Mutating a minibinder against an organic hydroperoxide resistance regulator

The target was the organic hydroperoxide resistance transcriptional regulator from Burkholderiales.

Target sequence: MLEAELRRLAAFRVALRQFEFFSEQVSGKLGLTSQQYQALLVTLGDEGAVPFTLKVLAQKLNIKHNSAVGLVDRIEQLGLVVRRSCEDDRRSVRVELTARGKMVLNQLAIQHRRELHRVAPEFGRYFRHFARTVDETEWREPPRRGRKPAA

Starting binder sequence: MSDFENLILFLRTVKEMVKLVDDVKEGKITAEEAKERLRKASSDFMRRSTSADFDWLAYILNMVLEIYVDENS

The two are predicted to dock like this:
Amino acid sequence: MLEAELRRLAAFRVALRQFEFFSEQVSGKLGLTSQQYQALLVTLGDEGAVPFTLKVLAQKLNIKHNSAVGLVDRIEQLGLVVRRSCEDDRRSVRVELTARGKMVLNQLAIQHRRELHRVAPEFGRYFRHFARTVDETEWREPPRRGRKPAA
Amino acid sequence: MSDFENLILFLRTVKEMVKLVDDVKEGKITAEEAKERLRKASSDFMRRSTSADFDWLAYILNMVLEIYVDENS
Repeated sequence: MLEAELRRLAAFRVALRQFEFFSEQVSGKLGLTSQQYQALLVTLGDEGAVPFTLKVLAQKLNIKHNSAVGLVDRIEQLGLVVRRSCEDDRRSVRVELTARGKMVLNQLAIQHRRELHRVAPEFGRYFRHFARTVDETEWREPPRRGRKPAA
Repeated sequence: MSDFENLILFLRTVKEMVKLVDDVKEGKITAEEAKERLRKASSDFMRRSTSADFDWLAYILNMVLEIYVDENS
């Protein structure tokens, strides 16, 4: 029982890694590093009253603030994002996709969808399995006290 | 939000989204309605998540389930 679950998780991780390699190849052909693409992707969540700021970006990417500043500088130089001040709080810096940034993300989404069409049954089986086993009482936090946090 | 909290939120999101695919198969909703709800669930997760890794998984999940909805509608 537990061994079968671990094998299924391992197979999922292999499939995910293969798709990530595909994603890196197609974004690289557009002149994006993996980290630059990831920064663009997380800006897709910017639809609400809560502004998507440099601080939020750094948190999501698990990088230092200065690294996030440099990352945004580079993707802004590519014309894919702009910095805006927040109307409510001028001390906060919002990061927004430009029209070109949205176009690049849409182009990549089309390529990702095509590749996922090839492998969708496999991913669908993993997700459906996870959905059947999800119960708050069945999923307890494992004791991972030895794992060091990222610096 | 901790990695555990991100994981729990993600797994709840998976359950919600898989149910929408089942609802299409059972004729309870249209493919178009399901895709709209799939995108909303994915977006809602990304708004609350503190992890780009989980955002990436939600992005993949949404695309995979949209493909399933189109093929099973």

All structures and binding effects described here were computed, and none was measured.

The first mutant carried E16K, in the binder's first helix, where the glutamate had no steady contact with the target. The mutation was predicted to be neutral. The lysine found no partner either, which probably explains why reversing the charge mattered so little. The starting design remained the parent, meaning the best design so far, on which each mutant was built and against which it was compared.

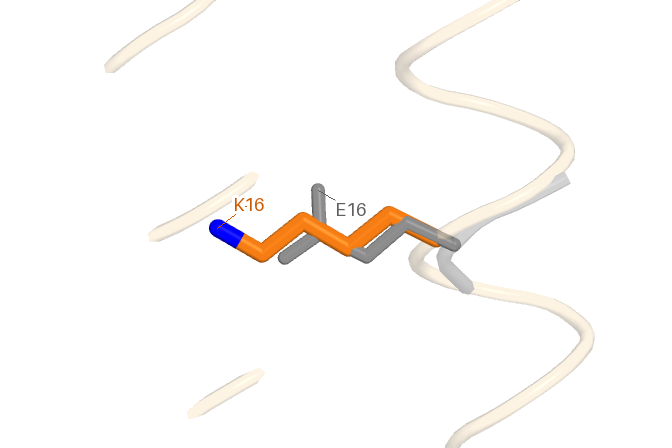
E16K, with no target residue near enough to draw; close-ups show old side chains in gray, new ones in orange and target residues in blue. Each close-up shows one of several predicted models, with close polar atoms joined by dashes; some don't hold up in repeat predictions, and the text doesn't count them.

S51N+A52S+Y59R changed a loop residue and two positions in the third helix. S51 had grazed target K60, while A52 hydrogen-bonded to K60 backbone to backbone and packed against target Q38 and L61. Y59 lay against target L41, L44 and H112, with a hydrogen bond to the histidine. Predicted affinity fell sharply, and the mutant could not be placed on the target with confidence. Putting a charged arginine beside leucines was a plausible cause, though the three mutations could not be separated.

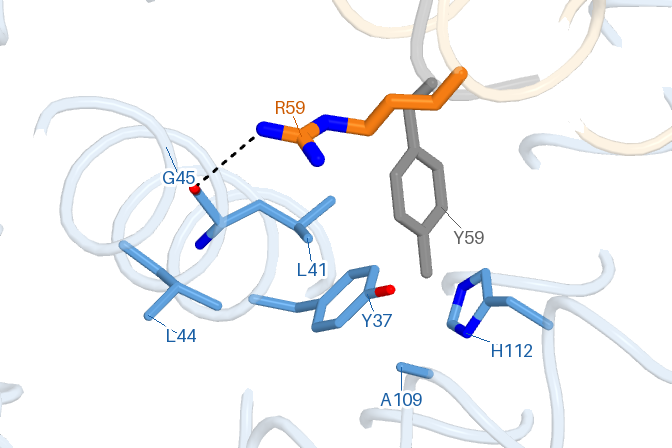
Y59R with target Y37, L41, L44 and H112.

In I8A+R47Y+V64I, the original I8 had brushed target W139, R47 had lightly touched the target around G45, and V64 had packed against target L116 and F123. The combination was predicted to impair binding. A8 had no steady contact and Y47 stayed marginal, while I64 and the unchanged binder F10 both reached target F127. These contacts did not clearly explain the loss.

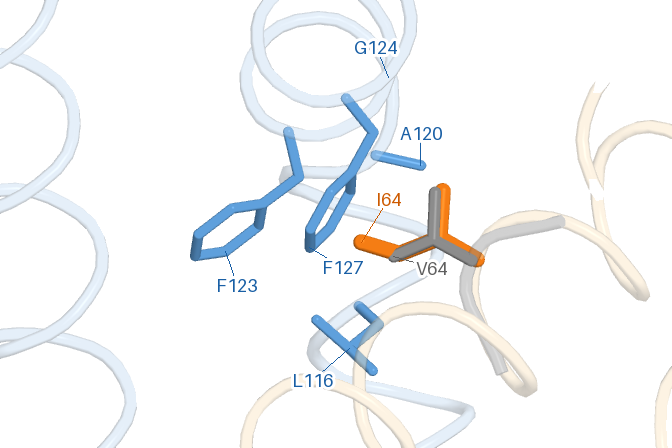
V64I with target L116, A120, F123 and F127.

L61A shortened a third-helix leucine that rested on target F127. Predicted affinity rose, and this mutant became the parent. The alanine still touched F127, and binder V14 lost its contact with target A131, so no new interaction accounted for the gain. Possibly the smaller side chain let the helix sit more comfortably against the aromatic ring.

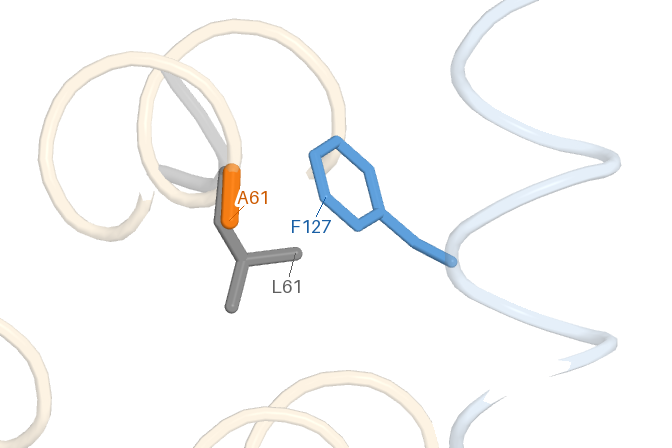
L61A with target F127.

M46F altered a second-helix residue whose hydrogen bond to target K60 involved the backbone. It was predicted to be neutral and was not kept. The bond survived and the ring packed against target V42, L44 and G45. Binder I67 also reached target R113, but binder Y59 lost its hold on target H112, so gains and losses may have cancelled.

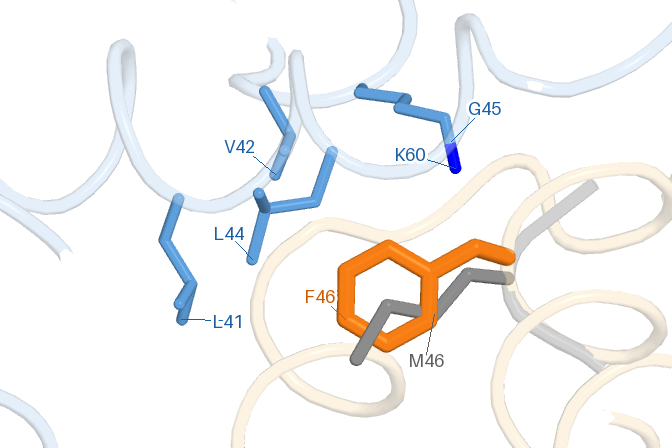
M46F with target V42, L44, G45 and K60.

R12K+S51W+M63V touched three parts of the binder. R12 had formed a salt bridge with target E141, S51 had grazed target K60, and M63 had stretched across target A109, H112, R113 and L116. The mutant was predicted to be strongly deleterious. K12 lacked the salt bridge, W51 found no steady partner, and V63 reached only R113 and L116. Hydrogen bonds from binder S49 to K60 and from binder Y59 to H112 also disappeared. A short, branched valine probably could not cover what methionine had, although the other mutations may have contributed.

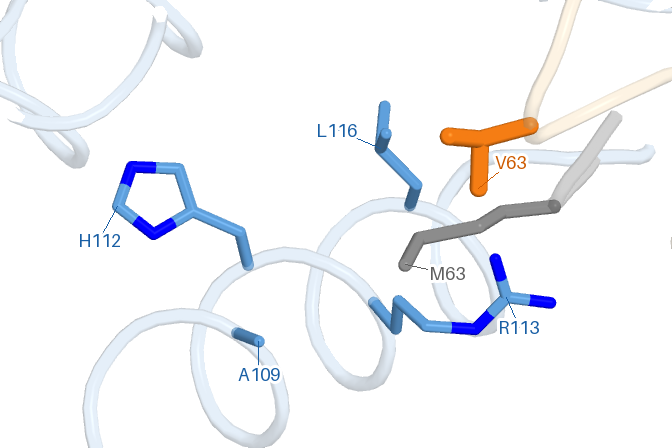
M63V with target A109, H112, R113 and L116.

I60E+M63V paired the same methionine replacement with a change at I60, which had nestled among target F19, L116, F123 and F127. It was predicted to impair binding severely, and no reliable bound arrangement emerged. A carboxylate among such hydrophobic residues would give up water without gaining a partner, which made I60E a likely contributor alongside M63V.

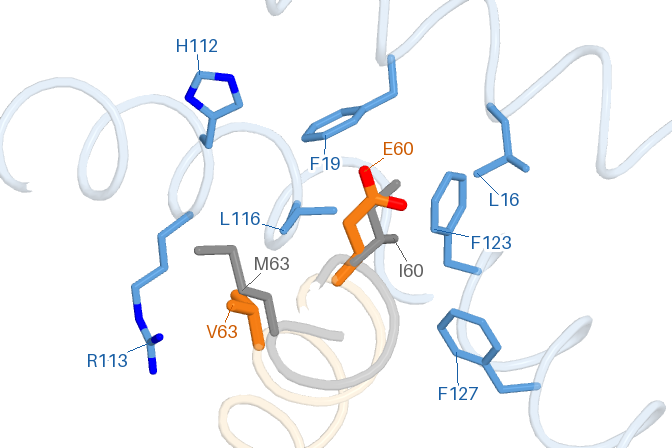
I60E+M63V with target F19, H112, R113, L116, F123 and F127.

A52L+W56Y+I67L ran along the third helix. A52 had held the backbone of target K60 and touched target L61, and I67 had packed on target L116, H117 and A120. W56 had contacted target F19, E20, S23, Y37, L41 and H112. Predicted affinity fell. L52 lost the backbone bond, Y56 touched only target Q38, and L67 kept only H117. New contacts from the binder's first helix evidently did not compensate. Tyrosine may have been too small for the tryptophan's site, but all three positions lost contacts.

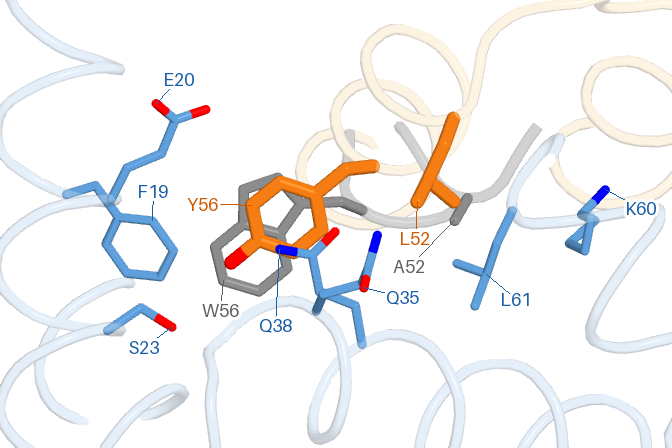
W56Y+A52L with target F19, E20, S23, Q38, K60 and L61.

V18N+Y68L replaced a first-helix valine lying against target R128 and A131, and a third-helix tyrosine that packed on target A120 and G124 and hydrogen-bonded to the A120 backbone. The pair was predicted to improve binding and was carried forward in the new parent. N18 kept only R128 and L68 only A120, while binder I67 gained target R113. The contacts offered little explanation, though a smaller residue at 68 may have let the end of the helix settle better.

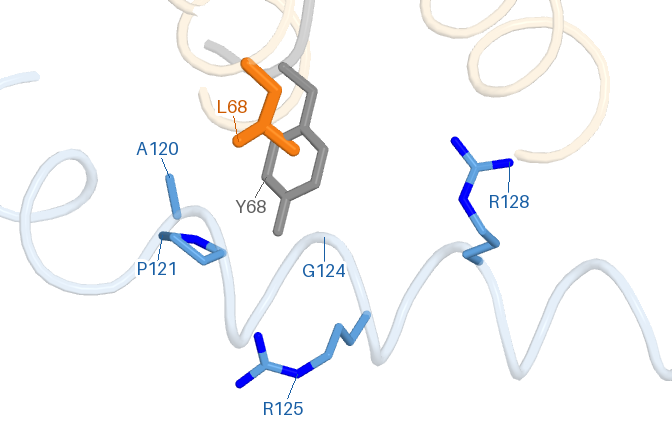
Y68L with target A120, P121, G124 and R128.

D55Y replaced a third-helix aspartate that packed on target V42 and formed a salt bridge with target K60. Predicted affinity dropped steeply. Tyrosine still touched V42 but could not supply the charge pair, and binder S49 lost its hydrogen bond to K60 too. New contacts from binder W56 and Y59 did not make up for this. As a lone mutation, it suggested that the aspartate helped anchor the binder at K60.

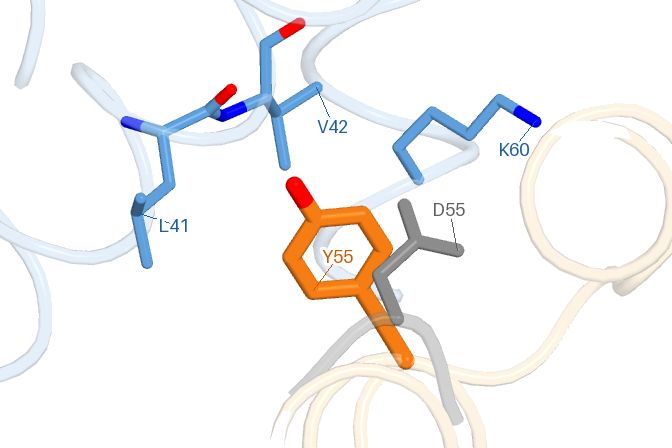
D55Y with target L41, V42 and K60.

In N18L+Y59F+A61M, the parent's N18 had touched target R128, Y59 had packed on target L41 and H112 and hydrogen-bonded to the latter, and A61 had met target F127. The mutant was predicted to be deleterious. All three replacements kept their packing partners, but phenylalanine had no hydroxyl for the hydrogen bond, and binder W56 also lost H112. The missing bond or the renewed bulk at 61 could have been responsible.

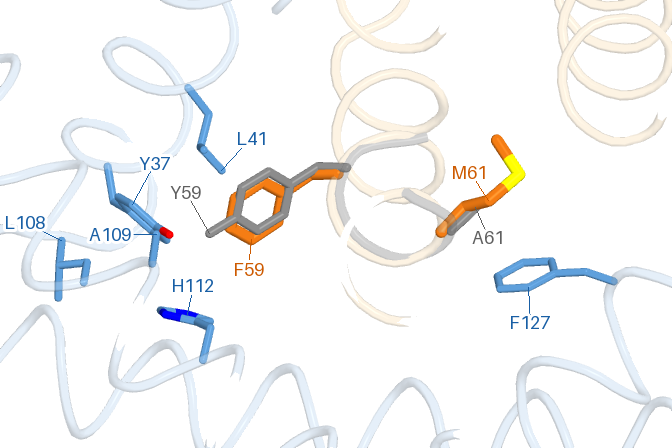
Y59F+A61M with target L41, H112 and F127.

M1Y+D55I combined a change at the binder's first residue, which had no steady contact, with another at the aspartate that engaged target V42 and K60. It was predicted to impair binding. Y1 gained a hydrogen bond to target E141, but I55 only skimmed V42 and K60, and binder Y59 came away from target H112. Losing the salt bridge probably outweighed the new bond.

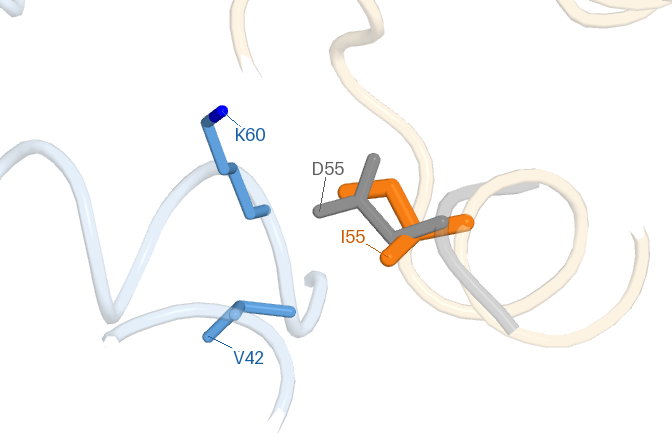
D55I with target V42 and K60.

E16K+D53K+L65H changed positions with little hold on the target: E16 and L65 had no steady contacts, and D53 only brushed target Q38. The combination was predicted to be beneficial and became the parent. Neither lysine made a steady contact, and binder A52 lost some packing on target K60, but H65 now lay against target F127. That ring contact may have helped, as may the shift in charge. E16K had been neutral alone in the starting design, which pointed tentatively to the other two mutations.

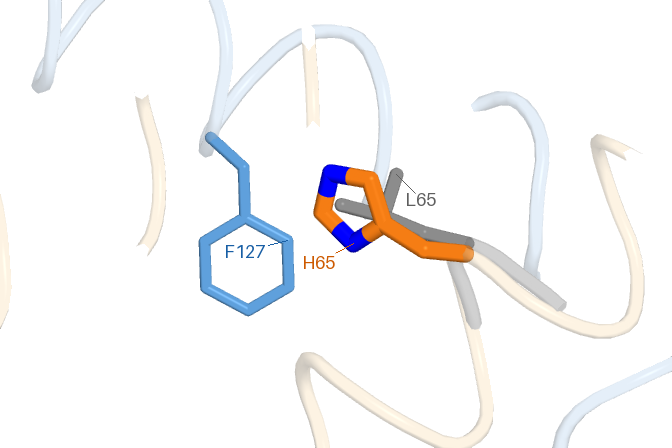
L65H with target F127.

L11V+M63Y+V64I altered hydrophobic contacts on two helices. L11 had packed on target F130 and V134, M63 on target A109, H112, R113 and L116, and V64 on target L116, A120, F123 and F127. Predicted affinity fell markedly. V11 and I64 kept their partners, but Y63 lost A109 and H112, as valine had earlier. Binder W56 also lost its packing on H112, and binder Y59 its hydrogen bond. Methionine's flexible, unbranched chain may have fitted where a rigid ring could not, though V64I had also appeared in an earlier unfavorable mutant.

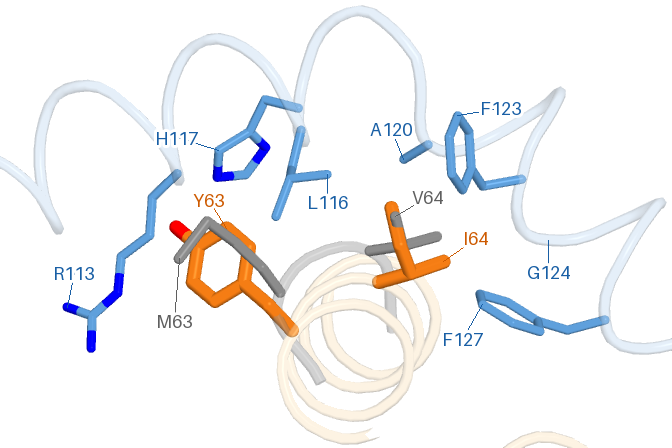
V64I+M63Y with target R113, L116, F123 and F127.

D55M+L57F replaced the aspartate paired with target K60 and a nearby leucine resting on target L16. The mutant was predicted to be highly deleterious. M55 still packed on target V42 and F57 on L16, but the salt bridge was gone, and binder W56 and Y59 both lost target H112. Hydrophobic packing again seemed a poor substitute for the charge at 55, although L57F was not tested alone.

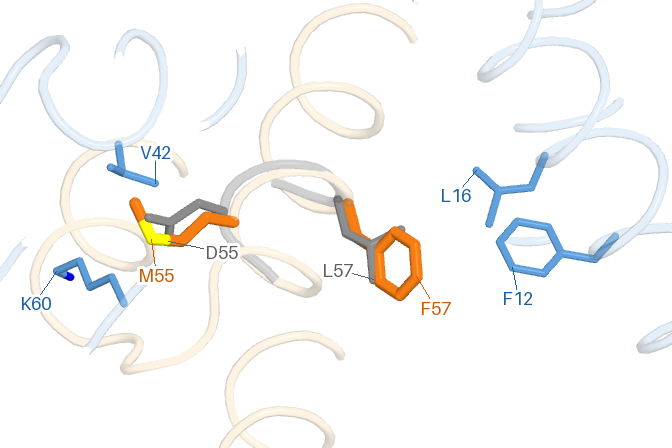
D55M+L57F with target F12, L16, V42 and K60.

N18V restored the starting valine in place of an asparagine that, in this parent, packed on target R128 and shared a backbone hydrogen bond with it. Predicted affinity was essentially unchanged, and N18 stayed. Valine kept the packing without the bond. This suggested that the earlier gain from V18N+Y68L had come mainly from Y68L.

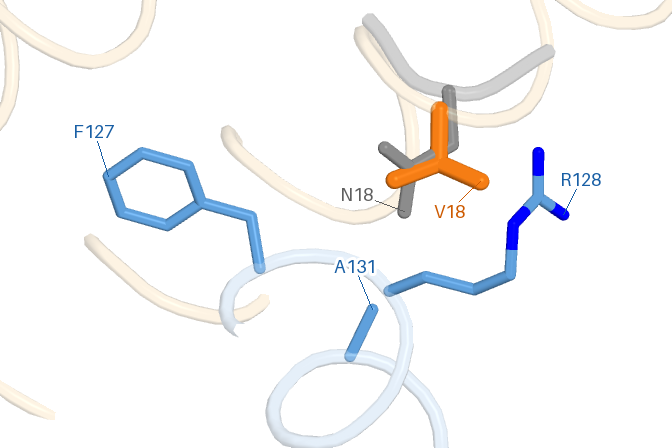
N18V with target F127, R128 and A131.

A61R+M63K+E66K put three positive side chains on the third helix. A61 had touched target F127, M63 had covered the target patch from A109 to L116, and E66 had formed a salt bridge with target R113. Predicted affinity fell drastically, and the mutant's position on the target was too uncertain to assign contacts. Charges on hydrophobic surfaces and repulsion from R113 were both plausible causes.

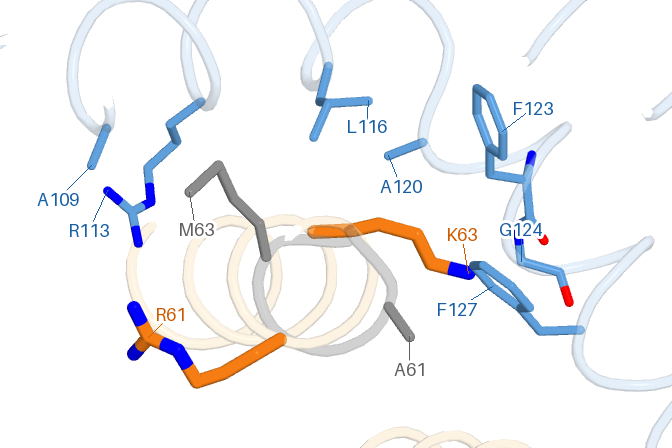
M63K+A61R, laid onto the parent's pose, with target A109, R113, L116 and F127.

N18L again replaced the asparagine beside target R128. It was predicted to be neutral, leaving the parent in place. Like valine, leucine packed on R128 without the hydrogen bond. The position appeared tolerant, which shifted suspicion in N18L+Y59F+A61M toward the other two mutations.

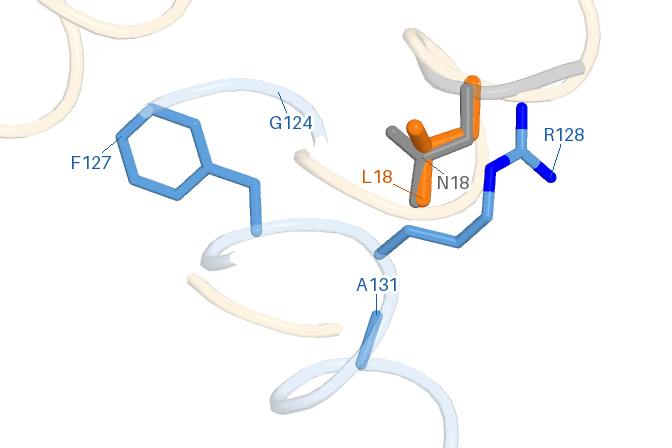
N18L with target F127, R128 and A131.

K15A+R47G+D55A removed a charge from each helix. K15 had formed a salt bridge with target D135, R47 had grazed target G45 and D46, and D55 had engaged target V42 and K60. The mutant was predicted to impair binding greatly. Both salt bridges vanished and G47 had no steady contact. Hydrogen bonds from binder S49 and A52 to K60, and from binder W56 to target E20, were lost as well. The missing charge pairs probably mattered, and glycine may also have loosened the second helix.

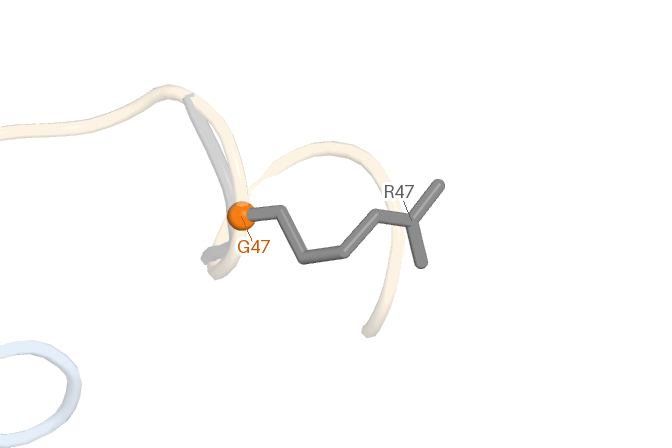
R47G, with the old binder laid onto the new pose and no target residue near enough to draw.

The best design overall carried E16K+V18N+D53K+L61A+L65H+Y68L. Its predicted affinity was far higher than that of the starting design, and its interface was modelled with confidence.

Final binder sequence: MSDFENLILFLRTVKKMNKLVDDVKEGKITAEEAKERLRKASSDFMRRSTSAKFDWLAYIANMVHEILVDENS

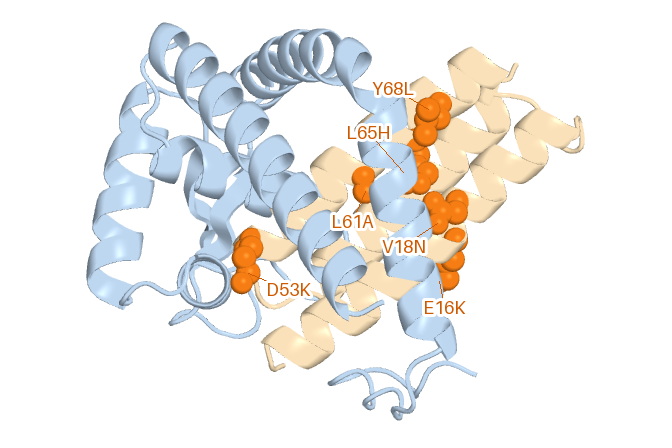
The whole final complex, with the target in pale blue, the binder in pale orange and side chains that differ from the start as orange spheres.

For this target, the predictions favored a binder whose third helix laid hydrophobic side chains along target F19, L41, L116, F123 and F127. That meant a large tryptophan at binder position 56, a tyrosine at 59 able to hydrogen-bond to target H112, a flexible methionine at 63, and aliphatic residues at 60, 64 and 67. These preferences came from combined mutations, so their individual weights remained uncertain. On the first helix, binder L11 and V14 extended the packing to target F130, A131 and V134.

The clearest single-position preferences were a small alanine at binder 61, against target F127, and an aspartate at 55. The aspartate paired with target K60, which binder residues 46, 49 and 52 also held through backbone hydrogen bonds. Salt bridges from binder K15 to target D135, D22 to target R128 and E66 to target R113 flanked the interface. Leucine at binder 68 and histidine at 65 came with favorable combinations, while positions 16, 18 and 46 tolerated the substitutions tried alone. The predictions argued against removing the negative charge at 55, restoring bulk at 61, shortening or stiffening the side chain at 63, and placing charges on the hydrophobic face of the third helix.